# Side-chain replacements in an antibody Fv against a TipAS antibiotic-recognition domain

The target is a TipAS antibiotic-recognition domain-containing protein from Gemmatimonadota.

Target sequence: MSRQRTRGPAAPATPSAFDQARDELFQHVISCGVIGSEPEHQQEWFDETMKYFAERYHELGSRQLAELRVLGERFAAPTKRPEPATA

Starting antibody Fv, with VH and VL each numbered sequentially from its first residue: VH: EVQLLESGGGLVQPGGSLRLSCAVSGISISTAGFNWVRQAPGKGLEWIGIIYKNGNTNYATWAKGRFTISRDNSKNTVYLQMNSLRAEDTAVYYCARGLPVPPEFSVLRLWGQGTLVTVSS VL: DIQMTQSPSSVSASVGDRVTITCQSSPSISSDYLSWYQQKPGKAPKLLIYEASILKSGVPSRFSGSGSGTDFTLTISSLQPEDFATYYCGGADEDTSSFTFGGGTKVEIK

The two are predicted to dock like this:
Amino acid sequence: MSRQRTRGPAAPATPSAFDQARDELFQHVISCGVIGSEPEHQQEWFDETMKYFAERYHELGSRQLAELRVLGERFAAPTKRPEPATA
Amino acid sequence: EVQLLESGGGLVQPGGSLRLSCAVSGISISTAGFNWVRQAPGKGLEWIGIIYKNGNTNYATWAKGRFTISRDNSKNTVYLQMNSLRAEDTAVYYCARGLPVPPEFSVLRLWGQGTLVTVSS
Amino acid sequence: DIQMTQSPSSVSASVGDRVTITCQSSPSISSDYLSWYQQKPGKAPKLLIYEASILKSGVPSRFSGSGSGTDFTLTISSLQPEDFATYYCGGADEDTSSFTFGGGTKVEIK
Repeated sequence: MSRQRTRGPAAPATPSAFDQARDELFQHVISCGVIGSEPEHQQEWFDETMKYFAERYHELGSRQLAELRVLGERFAAPTKRPEPATA
Repeated sequence: EVQLLESGGGLVQPGGSLRLSCAVSGISISTAGFNWVRQAPGKGLEWIGIIYKNGNTNYATWAKGRFTISRDNSKNTVYLQMNSLRAEDTAVYYCARGLPVPPEFSVLRLWGQGTLVTVSS
Repeated sequence: DIQMTQSPSSVSASVGDRVTITCQSSPSISSDYLSWYQQKPGKAPKLLIYEASILKSGVPSRFSGSGSGTDFTLTISSLQPEDFATYYCGGADEDTSSFTFGGGTKVEIK
């Protein structure tokens, strides 16, 4: 685990790889103007960004990456819940 | 799936101008940075410049003044305008997409097939 | 613009050999901005490694990258027939927001 410290005095709780990936993903959702953008554009952005995260956070399995994506997509939603028409 | 397809290459006389296109499918060009890179026959790769998500541009020092990168979001297409062309501009020109996150210029992640420009004297 | 000095310019090697290619930046750059590309004749380059050591999906694990500051290395641990190609390093400069390729290294059959 490239991000965890394993030596020294009793370390404070080190964020898991999942926690680190979640925090980084949320920062990108904010900085890349993803919040409130059109659903097709959000999907395209997440498709590409999750490929990058899979490589960068290689210790995360496919279930964890899928969960991470769900969290990111919810974070990117507008402040009010979307009420899509019908489709 | 994101795909980049360059076009507009061909034969042009020295002193002429040419505009290359990079048609992008699978993603909006406003969500990522796009680069132009060239390669003269038998030579190495040479970075030309980038257009960022916000539309700002930056260029290699040698390219400033003669080469201009622009885009048309409605056509999902990035352009390279080349002016005052010389024989040494003969090359295959590639477009390449950076990371979907900052810094967009840090890596050239996905490449098109390239388009050949020949400047013949 | 930064300078990227790549060596050697060519290497002749046999299948199974370990091949090491180096790239030096002037000035130093963050490892976050160093990447490696493979190009076969008539084809576009493709990304192998970025952020100095992160392997792009689909790239075989025999490729690895290391280094920091001014000195970076691409290693092919056991050369395969499909690895005969030209390799480029690329470095980005945060101060000028620009990108520069190294001169390339051609890996040829011995």

All structures and outcomes described here are computed predictions of the interface, not measurements of affinity, so whether any design really binds is unknown.

## VH CDR3 and VL CDR2

The first variant makes the replacement R97→G in VH CDR3. In the starting design, which is the first incumbent, R97 lies against target E48 and forms a salt bridge with it. The replacement is predicted to destabilize the complex severely, and the incumbent stays. The model no longer places G97 reliably against the target. A likely reason is that glycine has no side chain, so it offers neither the positive charge nor the bulk that met E48.

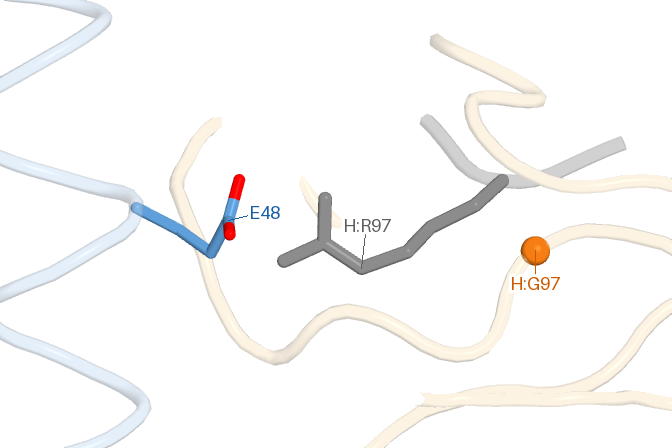
Close-up of VH R97→G, with the old side chain in gray, the new one in orange and target E48 in blue. Here and below, any dashes link polar atoms that lie close in one sampled model; some don't hold up in repeat predictions, and the text doesn't count them.

In VL CDR2, the next replacement is K56→N. The lysine makes only light contact with target E55. This variant is predicted to be very harmful, and it is not carried forward. N56 has no dependable position at the interface. Asparagine is polar but uncharged, so the loss of a positive charge near an acidic residue may contribute, although so slight a contact hardly accounts for so large an effect.

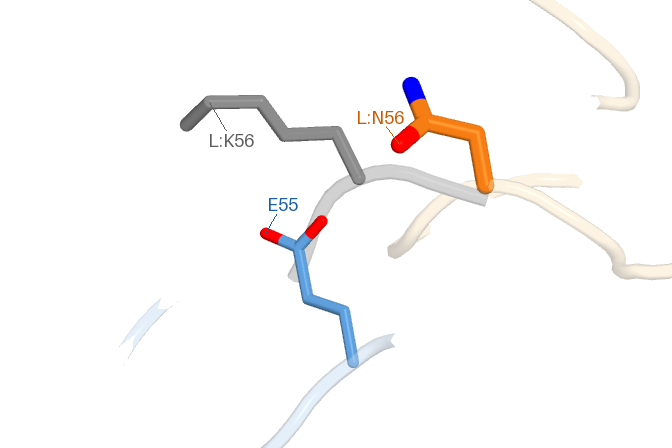
Close-up of VL K56→N, with target E55 drawn.

## VH CDR2 over target C32

The replacement K53→R keeps a positive charge in VH CDR2 while changing the shape of the side chain. K53 just grazes target C32. The arginine is predicted to strengthen binding, a plain gain, and this variant becomes the incumbent. R53 now rests firmly against C32, probably because its larger end group covers more surface than lysine's.

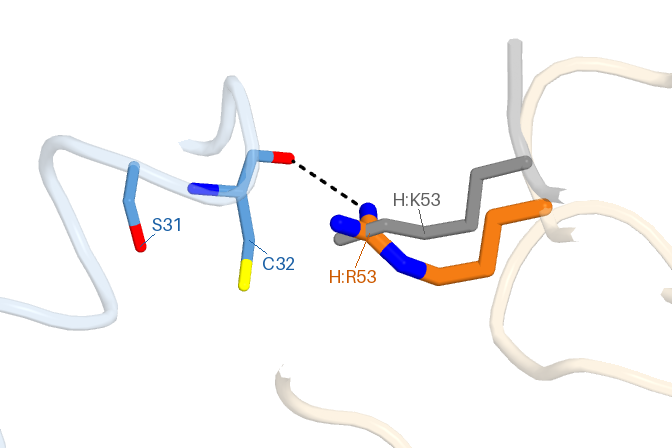
Close-up of VH K53→R, with target S31 and C32 drawn.

The same position is then cut back with R53→A, which tests the arginine's contact with target C32. Binding is predicted to weaken, plainly but not drastically, and R53 is kept. A53 has no lasting contact with the target, as might be expected of so short a side chain. Elsewhere, VL E51 gains a salt bridge with target R5, but this does not make up for the loss in the prediction.

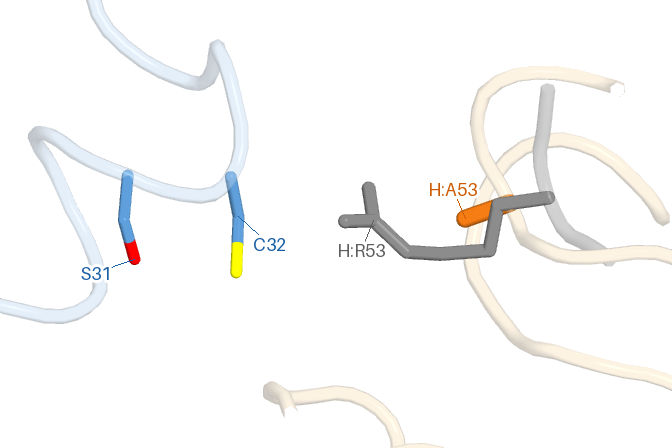
Close-up of VH R53→A, with target S31 and C32 drawn.

R53→M offers a long side chain without the charge, again in place of the arginine that covers target C32. The complex is predicted to be greatly destabilized, so the incumbent is unchanged. The model finds no trustworthy placement for M53. Length alone seems not to replace arginine here, and the missing charge may matter. The contacts do not show why methionine fares worse than alanine.

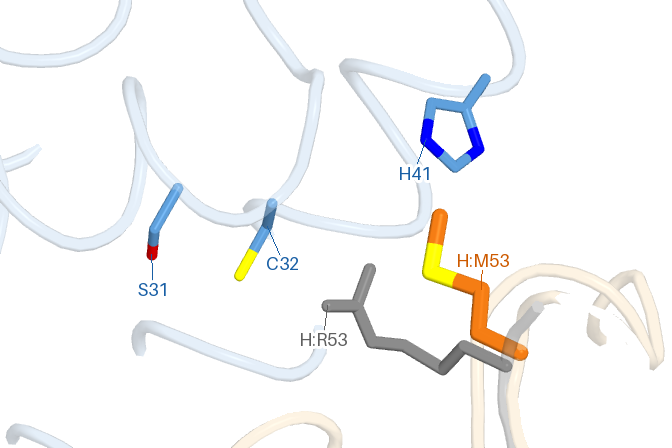
Close-up of VH R53→M, laid onto the earlier design's pose, with target S31, C32 and H41 drawn.

## VL CDR2 again, and the VH CDR3 tip

VL K56, still lightly touching target E55, is now reversed in charge by K56→E. This replacement is predicted to be very harmful, and the lysine remains. E56 is not placed with any confidence. Glutamate would bring a negative charge towards the negative E55, and repulsion is a reasonable inference. It also fits the earlier asparagine variant, since both replacements remove the positive charge.

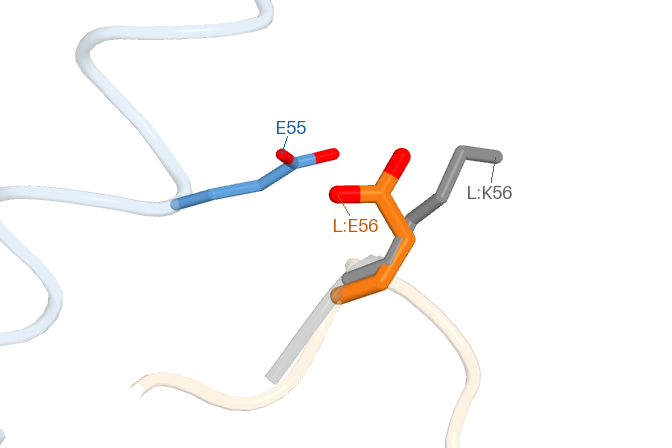
Close-up of VL K56→E, laid onto the earlier design's pose, with target E55 drawn.

Two VH CDR3 replacements come together in the next variant: R97→H and L99→V. In the incumbent, R97 forms a salt bridge with target E48, and L99 sits against target Y52. Together they are predicted to weaken binding severely, and neither is adopted. Both new residues lack a reliable pose. Histidine is less dependably charged than arginine, and valine is smaller than leucine, so either change could contribute. The pair does not separate them, although the glycine variant already marks R97 as sensitive.

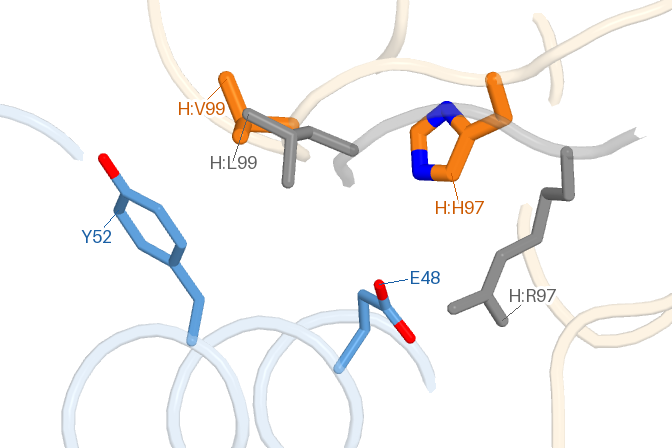
Close-up of VH R97→H and L99→V, with target E48 and Y52 drawn.

Another paired variant combines P100→K in VH CDR3 with S53→V in VL CDR2. The backbone of P100 hydrogen-bonds to target W45, while its ring lies against target E48 and T49. VL S53 has no stable contact with the target. The pair is predicted to be strongly destabilizing, and the incumbent holds. Neither K100 nor V53 is confidently positioned. Exchanging a compact, nonpolar proline for a long, charged lysine may disturb the packing, but the effect cannot be assigned to one replacement.

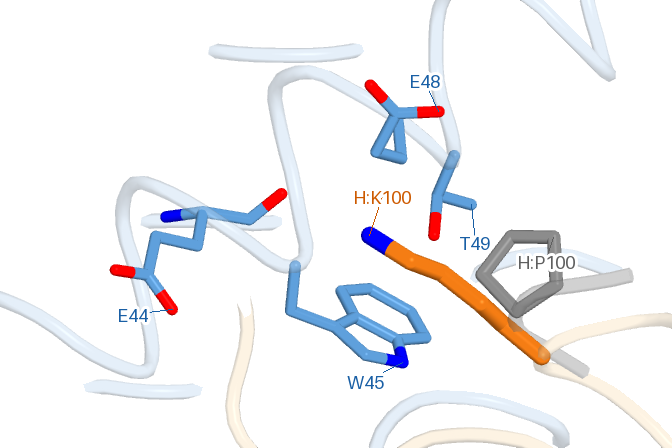
Close-up of VH P100→K, with target E44, W45, E48 and T49 drawn.

## VH CDR1, with returns to CDR3 and CDR2

In VH CDR1, I27→N swaps a nonpolar side chain for a polar one. I27 packs on target E48. The replacement is predicted to be harmless, with no real change in either direction, so I27 is retained. N27 makes only faint contact with target E44 and E48. The likely inference is that this nonpolar contact contributes little to the predicted binding.

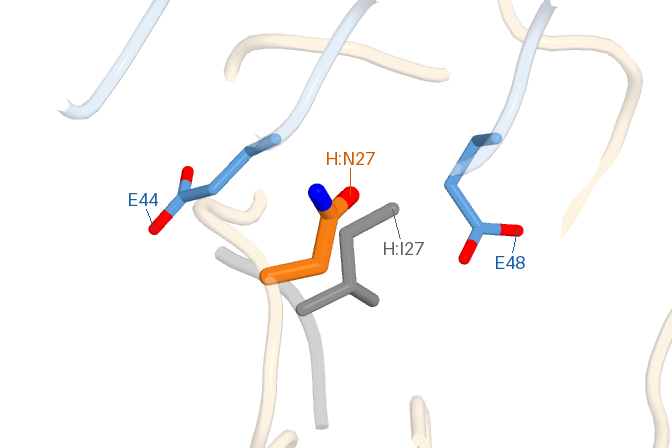
Close-up of VH I27→N, with target E44 and E48 drawn.

The next variant joins S28→A in VH CDR1 to P100→A in VH CDR3. S28 hydrogen-bonds to target E44 through its backbone. P100 does the same to target W45 and also covers E48 and T49. The combination is predicted to be very harmful and is set aside. The model gives no dependable placement for either alanine. Both hydrogen bonds come from the backbone, so the lost side chains do not directly explain their disappearance. Reduced packing where the proline ring was is one plausible factor, but the two replacements remain unseparated.

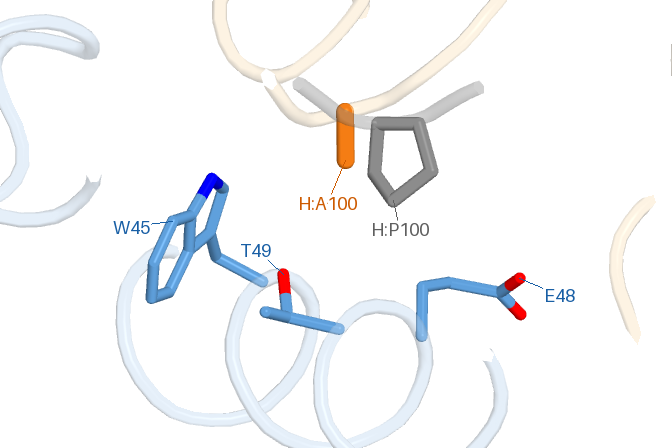
Close-up of VH P100→A, with target W45, E48 and T49 drawn.

VH CDR2 is revisited with R53→L, a branched nonpolar side chain in place of the arginine resting on target C32. A severe weakening of binding is predicted, and R53 stays in the incumbent. L53 has no credible pose at the interface. As with methionine, a nonpolar side chain does not stand in for arginine, which suggests that contact with C32 is not simply a matter of greasiness.

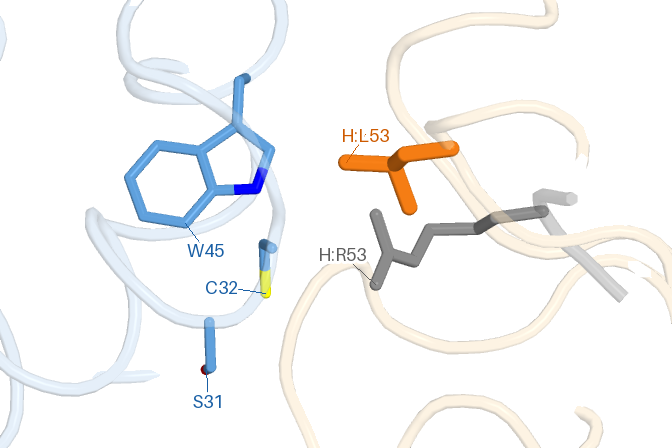
Close-up of VH R53→L, with target S31, C32 and W45 drawn.

## The far end of VH CDR3, and VL CDR3

R109→Y, late in VH CDR3, trades a charged side chain for an aromatic one. R109 holds a salt bridge with target E55. The tyrosine is predicted to stabilize the complex by a large margin, and this variant becomes the incumbent. Y109 hydrogen-bonds to E55 and also packs on it. The likely advantage is that tyrosine keeps a polar link while its ring adds surface contact.

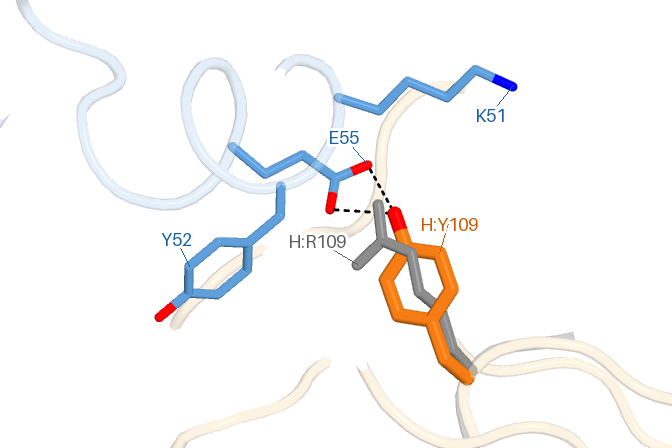
Close-up of VH R109→Y, with target K51, Y52 and E55 drawn.

In VL CDR3, F99→T replaces a large aromatic residue that has no steady contact with the target. The variant is predicted to be neutral, and the incumbent is left as it is. T99 does not settle on the target either, which fits the absence of an effect. VH V2 loses its packing on target E48, apparently at little cost.

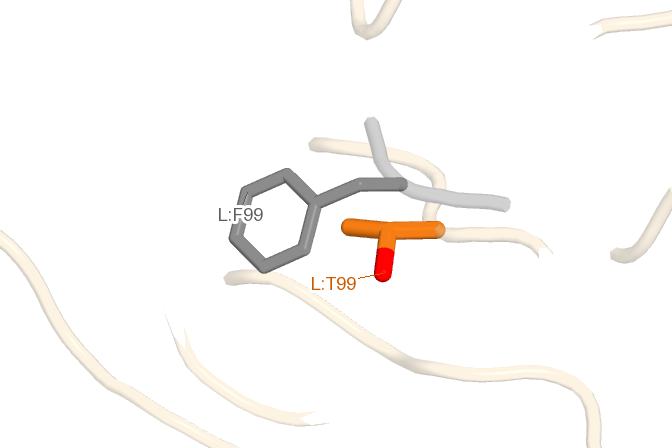
Close-up of VL F99→T, where no target residue is near enough to be drawn.

## The VH CDR1 loop

Two neighbouring VH CDR1 replacements are made at once: S30→T and T31→I. S30 has no stable target contact, whereas T31 packs on target W45. Together they are predicted to be helpful, a plain improvement, and both enter the incumbent. I31 now reaches target H41 and E44 as well as W45, while T30 only brushes H41. The larger nonpolar side chain at position 31 probably accounts for the wider contact, but the pair does not show how the gain is divided.

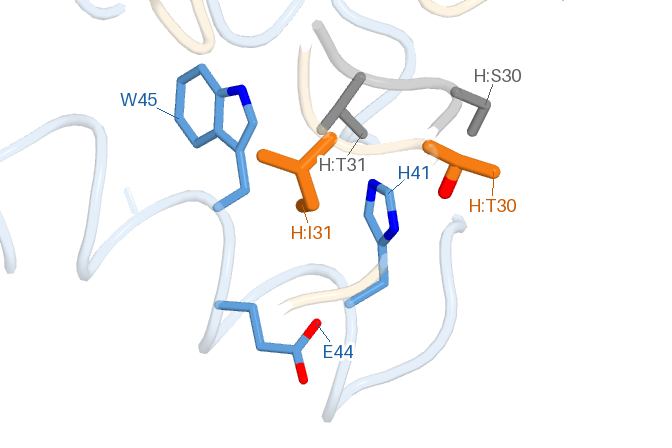
Close-up of VH S30→T and T31→I, with target H41, E44 and W45 drawn.

I27→V then trims VH CDR1 beside these residues, where I27 packs on target E48. The predicted effect is negligible, and I27 stays. V27 packs on target E44 instead, while I31 picks up E48 and gives up H41. Valine is only slightly smaller than isoleucine and equally nonpolar, so a modest rearrangement of contacts is unsurprising.

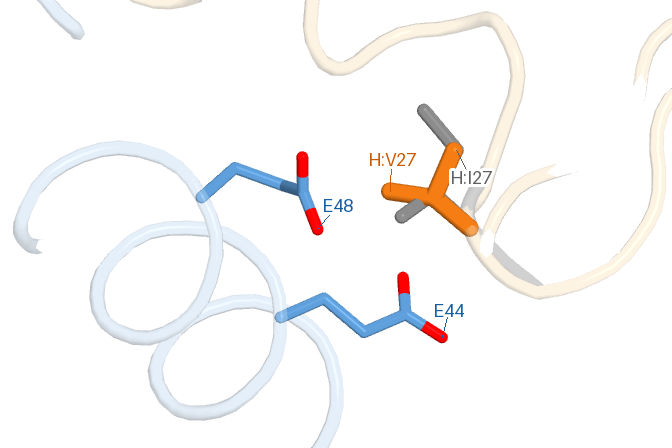
Close-up of VH I27→V, with target E44 and E48 drawn.

## The overall best design

The best design carries four VH replacements: S30→T, T31→I, K53→R and R109→Y. It is predicted to bind far more strongly than the starting design.

Final design, VH and VL: VH: EVQLLESGGGLVQPGGSLRLSCAVSGISITIAGFNWVRQAPGKGLEWIGIIYRNGNTNYATWAKGRFTISRDNSKNTVYLQMNSLRAEDTAVYYCARGLPVPPEFSVLYLWGQGTLVTVSS VL: DIQMTQSPSSVSASVGDRVTITCQSSPSISSDYLSWYQQKPGKAPKLLIYEASILKSGVPSRFSGSGSGTDFTLTISSLQPEDFATYYCGGADEDTSSFTFGGGTKVEIK

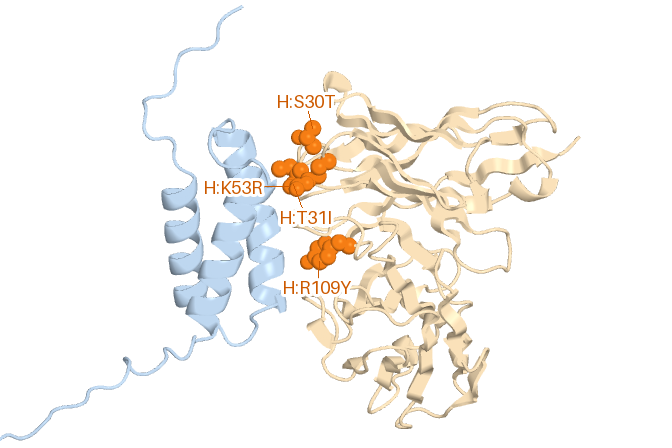
The whole final complex, with the target in pale blue, the binder in pale orange and the side chains that differ from the start as orange spheres.

## What this target wants from a binder

The predictions favor complementing the target's acidic helix residues. VH R97 faces E48, and its loss to glycine is costly; histidine also fares badly, though only alongside L99→V. VL K56 is best left positively charged near E55, since both asparagine and glutamate are predicted to be very harmful. Charge is not the only answer to E55, however: at VH 109, an aromatic side chain that can also hydrogen-bond is favored over arginine.

At VH 53, arginine is preferred over lysine, alanine, methionine and leucine. It combines positive charge with broad contact on C32, and nonpolar substitutes are best avoided. At VH 31, a larger nonpolar side chain suits the surface formed by H41, E44 and W45, although its benefit was seen only together with S30→T.

VH P100 is best kept, with some doubt, because both variants that replace it also change another residue. VH 27 tolerates isoleucine, valine or asparagine, and VL 99 accepts threonine, so neither is a strong lever. VL Y50, E51, I54 and S57 contact Y52, E55 and R56 in the final model, but they were never varied; keeping them is a cautious choice rather than a tested lesson.